# Swapping residues in a nanobody against prefoldin subunit 1

The target is Chlamydomonas prefoldin subunit 1: MASEQEEREKAFLELQDRAQTNVDLLRRVLQSERAATVTKQRMELVMAELKAVPDSAPIYQQIGRAYFLEPKAAVLKDGEETIKAATTEAEVCKKKMETLEKKLAETKKEMQELAKAS

The starting nanobody, numbered sequentially along its chain: EVQLVESGGGLVQPGGSLRLSCAASGFTFSNYIMAWFRQAPGKEREGVSGIFTALSVPYYADSVKGRFTISSDNAKNTVYLQMNSLRPEDTAVYYCARVRRLRILRLSDDDADYWGKGTLVTVSS

This is the structural model for those sequences.
């Protein structure tokens, strides 16, 4: 009786903590997905601009706080690799979000059952 | 800065309905349980209802089960309390509160860290 109520309270608090953790993680994964999408879109625009630049024109690429002279072909290759990596990261984040949403739906169901039994 | 602003209180006849709103700002709404408490004249403040906003999991005190419905609109950072079949004993100042952790089966003042100013509900002929 009293220990049964204490066990239900403990279970509910554990589900609540798990839910809060997964909600925080879902938010962070969403932010990462958005950052990857922005990186992809920004680099796509940069790549479109670079394709219009003559091959003989000097191209300086910012690395950290410095600018380095780079061949156009190397800059385009680096840009394509960046787009591919950002696309992959966005897809990984989307799959993580789907998994977390499923876990949260399951936790919701369990919390609802415990709250009703009062 | 955390702010909780209640509205929707008023005078209503027994058997009537009211809908209270609590607009929240200054924090990540989905990380918390939002709750309604009430204090009748000469009585201690008591928990009425709460909701875990991220999952829309509600809690109700026994005295209001079946008559009151709590809900949230997470896009608006707002919690609602639909009060139906009102009785004179529901007369109280109703407070919105933010709760970090909900102890199962009972809302306690000790669970709340921020409070609204309250809105008066009077149920009388």
């Amino acid at each position: 009786m009293a220990s049964e109520q204490e066990e239900r309270e403990k279970a509910f608090l554990e589900l609540q903590d798990r839910a809060q953790t997964n909600v925080d993680l879902l938010r962070r994964v969403l932010q990462s997905e958005r950052a990857a999408t922005v990186t992809k879109q920004r680099m796509e625009l940069v790549m479109a601009e670079l394709k219009a630049v003559p091959d003989s024109a000097p191209i300086y690429q910012q690395i950290g706080r410095a600018y380095f002279l780079e061949p156009k072909a190397a800059v385009l290759k680096d840009g394509e690799e960046t787009i591919k990596a950002a696309t992959t990261e966005a897809e990984v984040c989307k799959k993580k979000m789907e998994t977390l949403e499923k876990k949260l739906a399951e936790t919701k169901k369990e919390m609802q059952e415990l709250a009703k039994a009062s | 800065e955390v702010q909780l602003v209640e509205s929707g209180g008023g005078l209503v006849q027994p058997g009537g309905s009211l809908r209270l709103s609590c607009a929240a700002s200054g924090f990540t709404f989905s990380n918390y349980i939002m709750a309604w408490f009430r204090q009748a004249p000469g009585k201690e403040r008591e928990g009425v209802s709460g909701i875990f906003t991220a999952l829309s999991v509600p809690y109700y005190a026994d005295s209001v089960k079946g008559r009151f419905t709590i809900s949230s609109d997470n896009a608006k950072n707002t919690v609602y309390l639909q009060m139906n079949s009102l009785r004179p004993e529901d007369t109280a100042v109703y407070y919105c509160a933010r709760v970090r952790r909900l102890r199962i089966l009972r809302l306690s003042d000790d669970d709340a860290d921020y409070w609204g100013k309250g809105t008066l509900v009077t149920v009388s002929s």

All structures and binding effects here come from computed models of the complex, not from measurements.

## Round 1: T53->V + S56->D

With T53->V + S56->D in CDR2, predicted affinity rises, and the pair is carried forward. Position 53 has no lasting contact before or after, while the new aspartate just grazes target K108, a suitably opposite charge. More happens in CDR3, where binder I104 and L105 gain backbone hydrogen bonds to target E9, and I104 reaches target A115. The benefit may therefore be largely indirect.

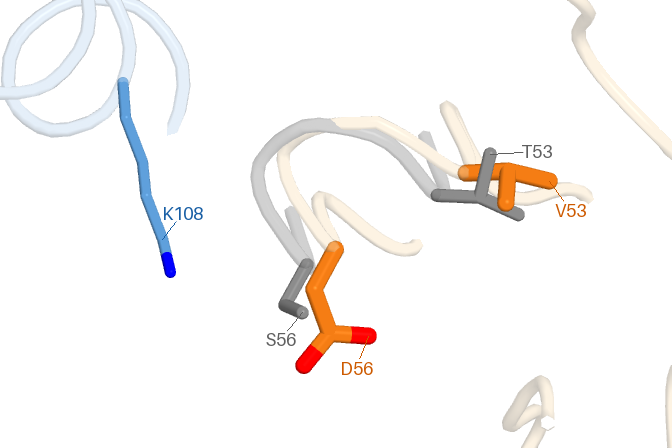
S56->D and T53->V near target K108, with old side chains in gray, new ones in orange and the target in blue. In every panel, a dashed line is a polar contact in that particular model; some don't hold up in repeat predictions, and the text doesn't count them.

## Round 2: F52->M + R101->Y

The F52->M + R101->Y variant is expected to be a much weaker binder and is dropped. Methionine meets the same target residues as the CDR2 phenylalanine (Q16, A19, Q20 and M111), and the CDR3 tyrosine rests on target L13 as arginine does. Elsewhere, binder L55 trades its packing against target K108 for A19, and binder L105 loses its hold on target E9. A flexible methionine may brace the loops less well than a rigid ring.

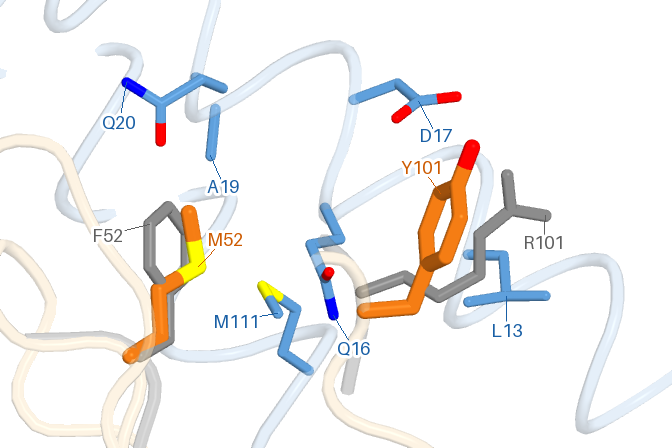
F52->M and R101->Y beside target L13, Q16, A19, Q20 and M111.

## Round 3: L102->V + R103->F

Predicted binding is sharply reduced by L102->V + R103->F, so the running best stands. In that design, binder L102 lies against target F12 with a backbone hydrogen bond to Q16, while binder R103 touches target L13 and forms a salt bridge with E9. The variant cannot be placed reliably, leaving its contacts unknown. Phenylalanine cannot make that salt bridge and valine has less reach than leucine, so either could contribute.

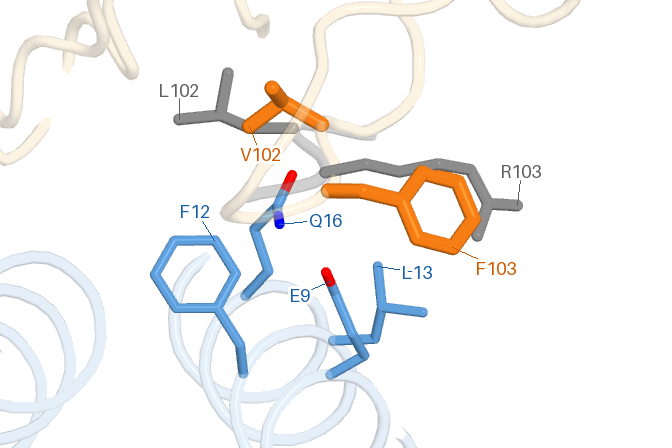
L102->V and R103->F with target E9, F12, L13 and Q16.

## Round 4: V57->K + R100->Q

Predicted affinity falls steeply with V57->K + R100->Q, and neither swap is kept. In the running best, binder V57 leans on target F12, whereas binder R100 only brushes target Q16 and Q20. The variant yields no trustworthy complex. Putting a charged lysine at a hydrophobic contact is a plausible cause, though the swaps are not separated.

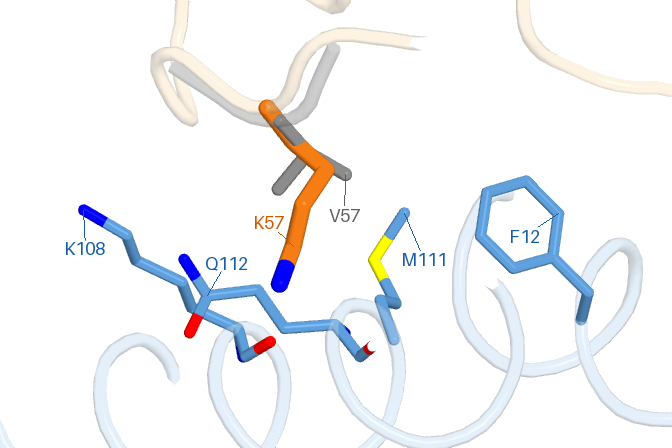
V57->K, laid onto the earlier design's pose, near target F12, K108, M111 and Q112.

## Round 5: I33->N + L55->H

I33->N + L55->H greatly reduces predicted binding and is set aside. Before the swaps, I33 in CDR1 touches target Q16, and L55 in CDR2 nestles against target L104 and K108, with a backbone hydrogen bond to the lysine. Afterwards the binding geometry is uncertain. Both replacements are more polar, and histidine may be a poor match for a surface made of leucine and the hydrocarbon stem of lysine.

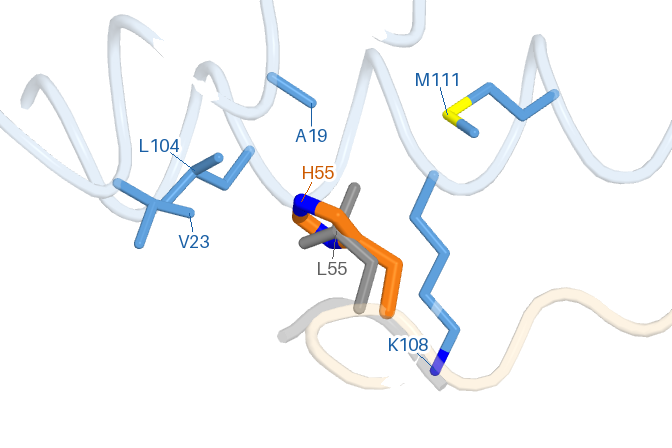
L55->H among target A19, V23, L104, K108 and M111.

## Round 6: R103->E + I104->W

The nanobody carrying R103->E + I104->W is expected to be a far weaker binder, and it goes no further. In the running best, binder R103 pairs with target E9, and binder I104 fits among target R8, F12 and A115 while its backbone bonds to E9. No dependable pose emerges for the variant. Glutamate could repel target E9, and tryptophan could be too large for the isoleucine's place.

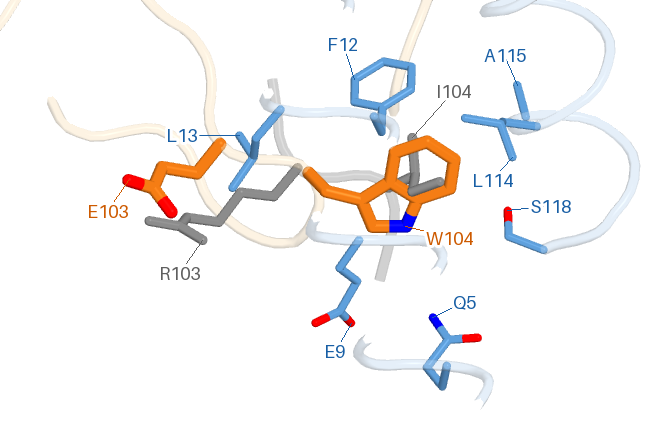
I104->W and R103->E near target Q5, E9, F12, L13, L114 and A115.

## Round 7: F52->T + R101->Y

With F52->T + R101->Y, predicted affinity falls a long way, and the pair is rejected. The original binder F52 spans target Q16, A19, Q20 and M111, and binder R101 lies on target L13. The new complex is too uncertain to read, but a small, polar threonine seems unlikely to cover the ring's footprint. Because round 2 also includes R101->Y, these rounds alone cannot tell the positions apart.

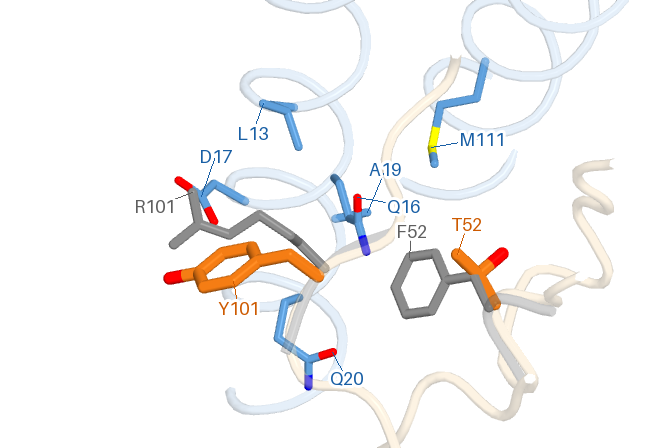
F52->T and R101->Y alongside target L13, Q16, A19, Q20 and M111.

## Round 8: L55->P + L102->K

Predicted binding is much reduced after L55->P + L102->K, so both leucines stay. Binder L55 normally engages target L104 and K108, and binder L102 engages target F12 and Q16, each through a mix of packing and backbone hydrogen bonding. The variant has no credible placement. Proline constrains the backbone and removes its NH, while lysine brings charge to a nonpolar contact, and either might unseat a loop.

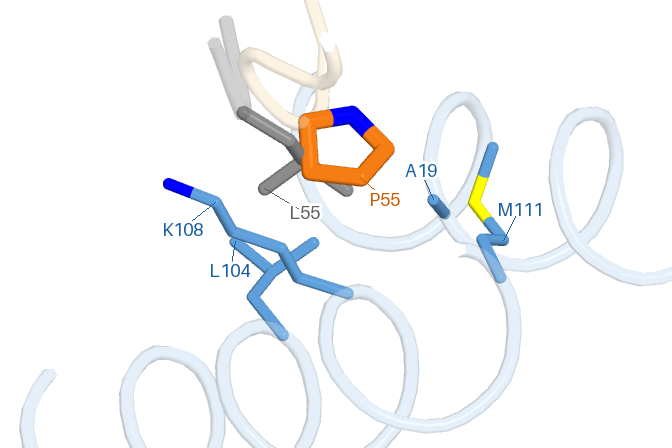
L55->P with target A19, L104, K108 and M111.

## Round 9: I104->T + L105->I

Predicted affinity falls with I104->T + L105->I, which is not retained. The threonine gives up the isoleucine's contacts with target R8, E9, F12 and A115 and merely skims L13. Binder residue 105 moves from target Q5 and E9 to E9 and F12, losing its backbone hydrogen bond.

The rest of CDR3 changes partners too. Binder R100 and R101 gain salt bridges to target D24 and D17, respectively, but R101 leaves target L13, and binder L102 loses target F12 and its hydrogen bond to Q16. The new charge pairs apparently fail to make up for the original fit.

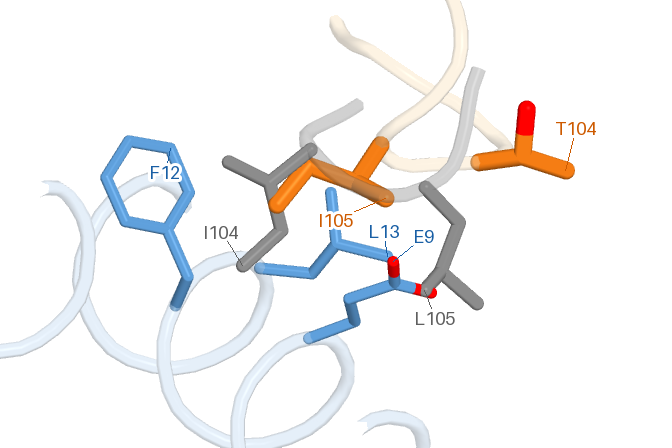
L105->I and I104->T, with the old binder laid onto the new pose, near target E9, F12 and L13.

## Round 10: V99->L + D109->A

Predicted binding is improved by V99->L + D109->A, and this becomes the running best. Neither CDR3 position holds a steady contact with the target, before or after, and the only change at the interface is that binder I33 slips off target Q16. The contacts do not explain the gain, although an effect on loop shape or charge is possible.

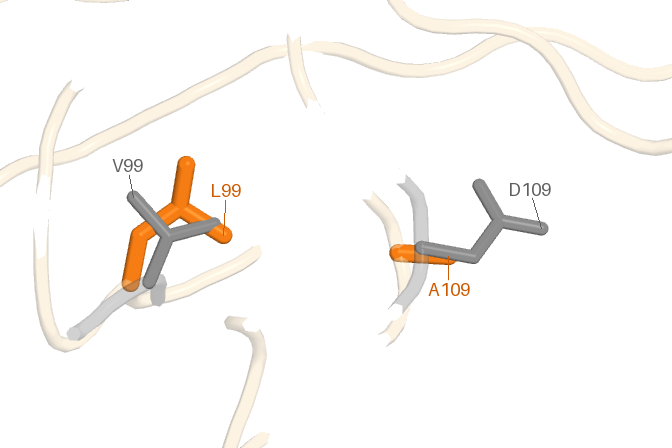
V99->L and D109->A, with no target residue close enough to draw.

## Round 11: L55->Y + R100->S

L55->Y + R100->S is expected to give a much weaker binder and is discarded. It replaces the leucine seated on target L104 and K108, along with an arginine that only glances off target Q16 and Q20. The resulting pose is unreliable. Histidine, proline and tyrosine at binder position 55 have now all accompanied large losses, suggesting that leucine's shape matters, though each comes with another swap.

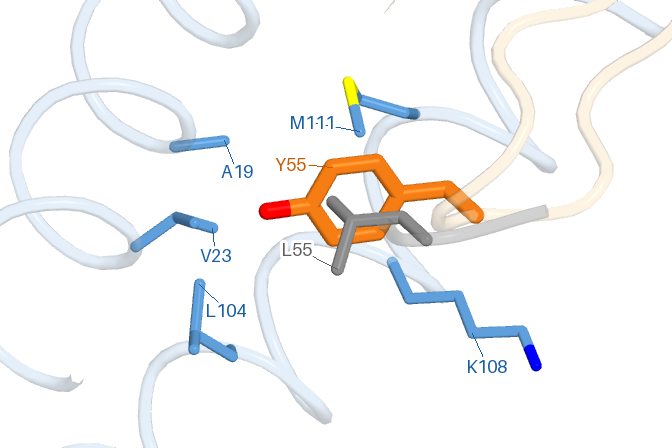
L55->Y amid target A19, V23, L104, K108 and M111.

## Round 12: F29->V + R106->G

With F29->V + R106->G, the nanobody is expected to be a stronger binder, and both swaps join the running best. Neither position 29 in CDR1 nor 106 in CDR3 engages the target consistently in either form. Binder N31 exchanges a hydrogen bond to target D24 for a backbone one to Q20, binder I33 regains target Q16, and binder F52 loses target M111. The loops may be settling differently in response to changes away from the contact surface.

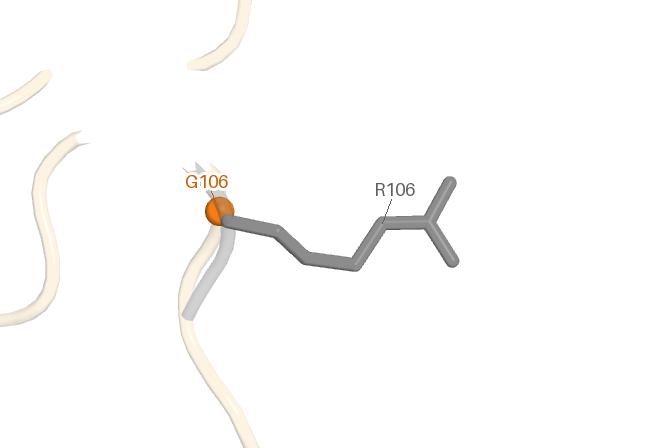
R106->G, with no target residue near enough to show.

## Round 13: I33->V + L99->V

Predicted binding is essentially unchanged by I33->V + L99->V, so the running best stays. The shorter residue 33 only just reaches target Q16, position 99 remains out of contact, and binder F52 recovers target M111. Undoing V99->L at no evident cost hints that D109->A matters more in round 10.

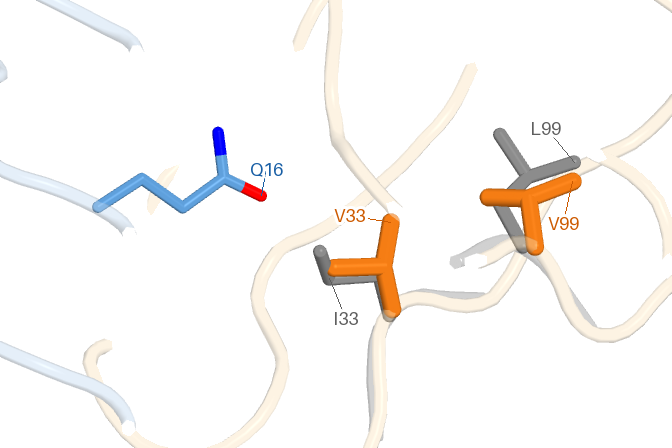
I33->V and L99->V with target Q16.

## Round 14: D56->T + R101->Y

D56->T + R101->Y leaves predicted affinity about level and is not adopted. Threonine grazes target K108 as aspartate does, and tyrosine takes over the arginine's contact with target L13. Since R101->Y is tolerated here, replacing binder F52 becomes the likelier cause of the losses in rounds 2 and 7, although the surrounding sequence differs.

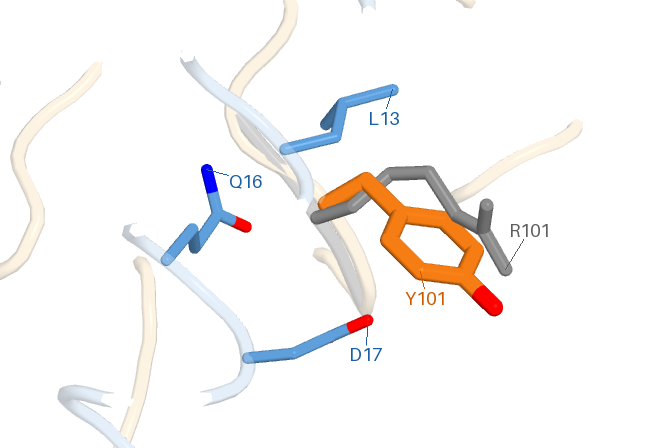
R101->Y beside target L13, Q16 and D17.

## Round 15: N31->D + I33->M

Predicted affinity hardly moves with N31->D + I33->M, and the running best is retained. Binder N31 touches target R27 and makes a backbone hydrogen bond to Q20, whereas aspartate forms a salt bridge with R27 instead. Methionine preserves the contact with target Q16. Binder F52 also picks up target M111, and framework K65 bonds to target S118. These gains may simply balance what the asparagine provides.

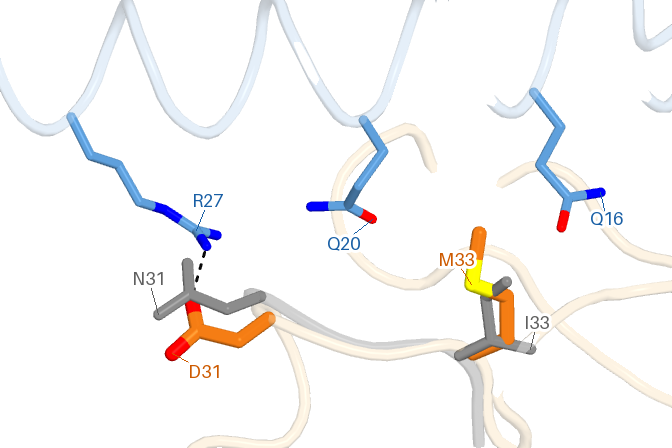
N31->D and I33->M near target Q16, Q20 and R27.

## Round 16: I33->M + D56->S

The I33->M + D56->S variant is expected to bind about as well as the running best and does not replace it. Methionine again lies against target Q16, serine keeps a faint touch on target K108, and binder F52 regains target M111. The charge at binder position 56 thus looks dispensable, which tentatively points to T53->V for the gain in round 1.

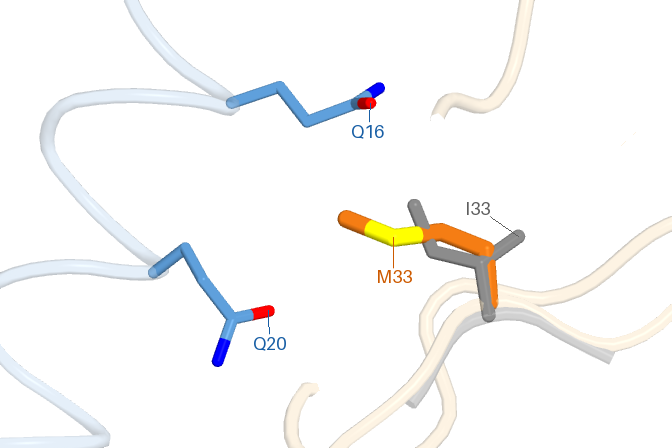
I33->M next to target Q16 and Q20.

## Round 17: A54->G + L102->F

Predicted affinity falls sharply with A54->G + L102->F, and the pair is left behind. Glycine loses the alanine's contact with target V23, while phenylalanine keeps both the packing with target F12 and the backbone bond to Q16. Binder V57, however, loses target F12, and binder F52 and L55 gain target M111. The missing methyl group, a looser CDR2 or crowding by the new ring could each be responsible.

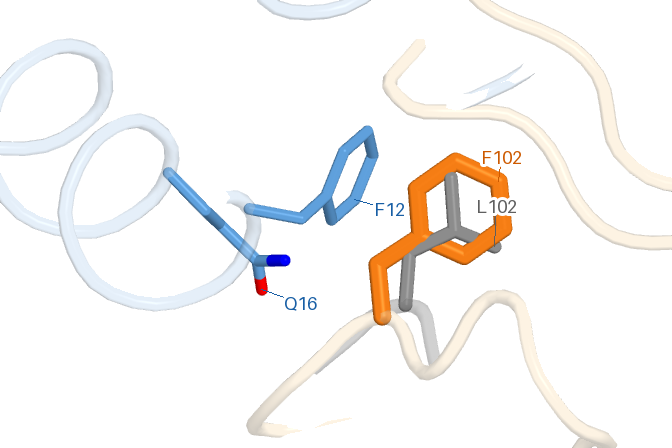
L102->F with target F12 and Q16.

## Round 18: L99->V + R100->K

With L99->V + R100->K, predicted binding is more or less unchanged, and neither swap is taken up. Position 99 still makes no steady contact, and lysine skims target Q16 as arginine does. Binder V57 loses target F12 here without an evident penalty, so that loss alone probably does not explain round 17.

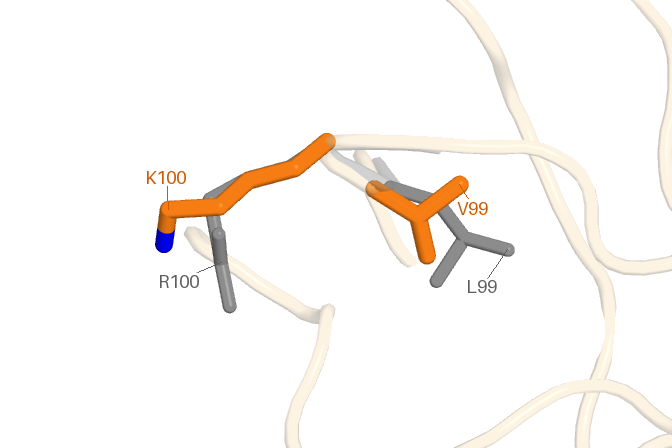
R100->K and L99->V, with no target residue within drawing distance.

## The design with F29->V + T53->V + S56->D + V99->L + R106->G + D109->A

The overall best combines the swaps from rounds 1, 10 and 12: EVQLVESGGGLVQPGGSLRLSCAASGFTVSNYIMAWFRQAPGKEREGVSGIFVALDVPYYADSVKGRFTISSDNAKNTVYLQMNSLRPEDTAVYYCARLRRLRILGLSADDADYWGKGTLVTVSS

It is expected to be a much stronger binder than the starting nanobody, though its modelled interface is only moderately certain. None of its swapped residues makes more than a glancing contact with the target.

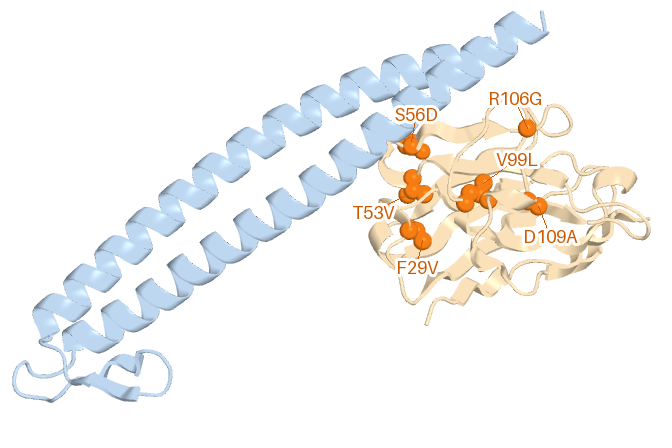
The whole final complex, with the target in pale blue, the binder in pale orange and side chains that differ from the start as orange spheres.

## What this target wants from a binder

The predictions favor close, largely hydrophobic packing against the target's helices, secured by backbone hydrogen bonds. In CDR2, that means an aromatic F52 over target Q16, A19 and Q20, a small A54 against target V23, and an aliphatic L55 against target L104 and K108. In CDR3, they favor aliphatic L102 and I104 around target F12, a positive R103 opposite target E9, and the backbones of binder I104 and L105 bonded to that same glutamate. Because all swaps come in pairs, these individual preferences are inferences.

Binder positions 31, 33, 56, 99, 100 and 101 accept at least some substitutions with little predicted effect. The gains come from positions with little or no target contact, possibly by adjusting how the loops sit. The predictions argue against making the central hydrophobic residues polar, charged or very different in size, against removing the positive charge at binder position 103, and against trading the CDR3 fit around target E9 and F12 for salt bridges elsewhere.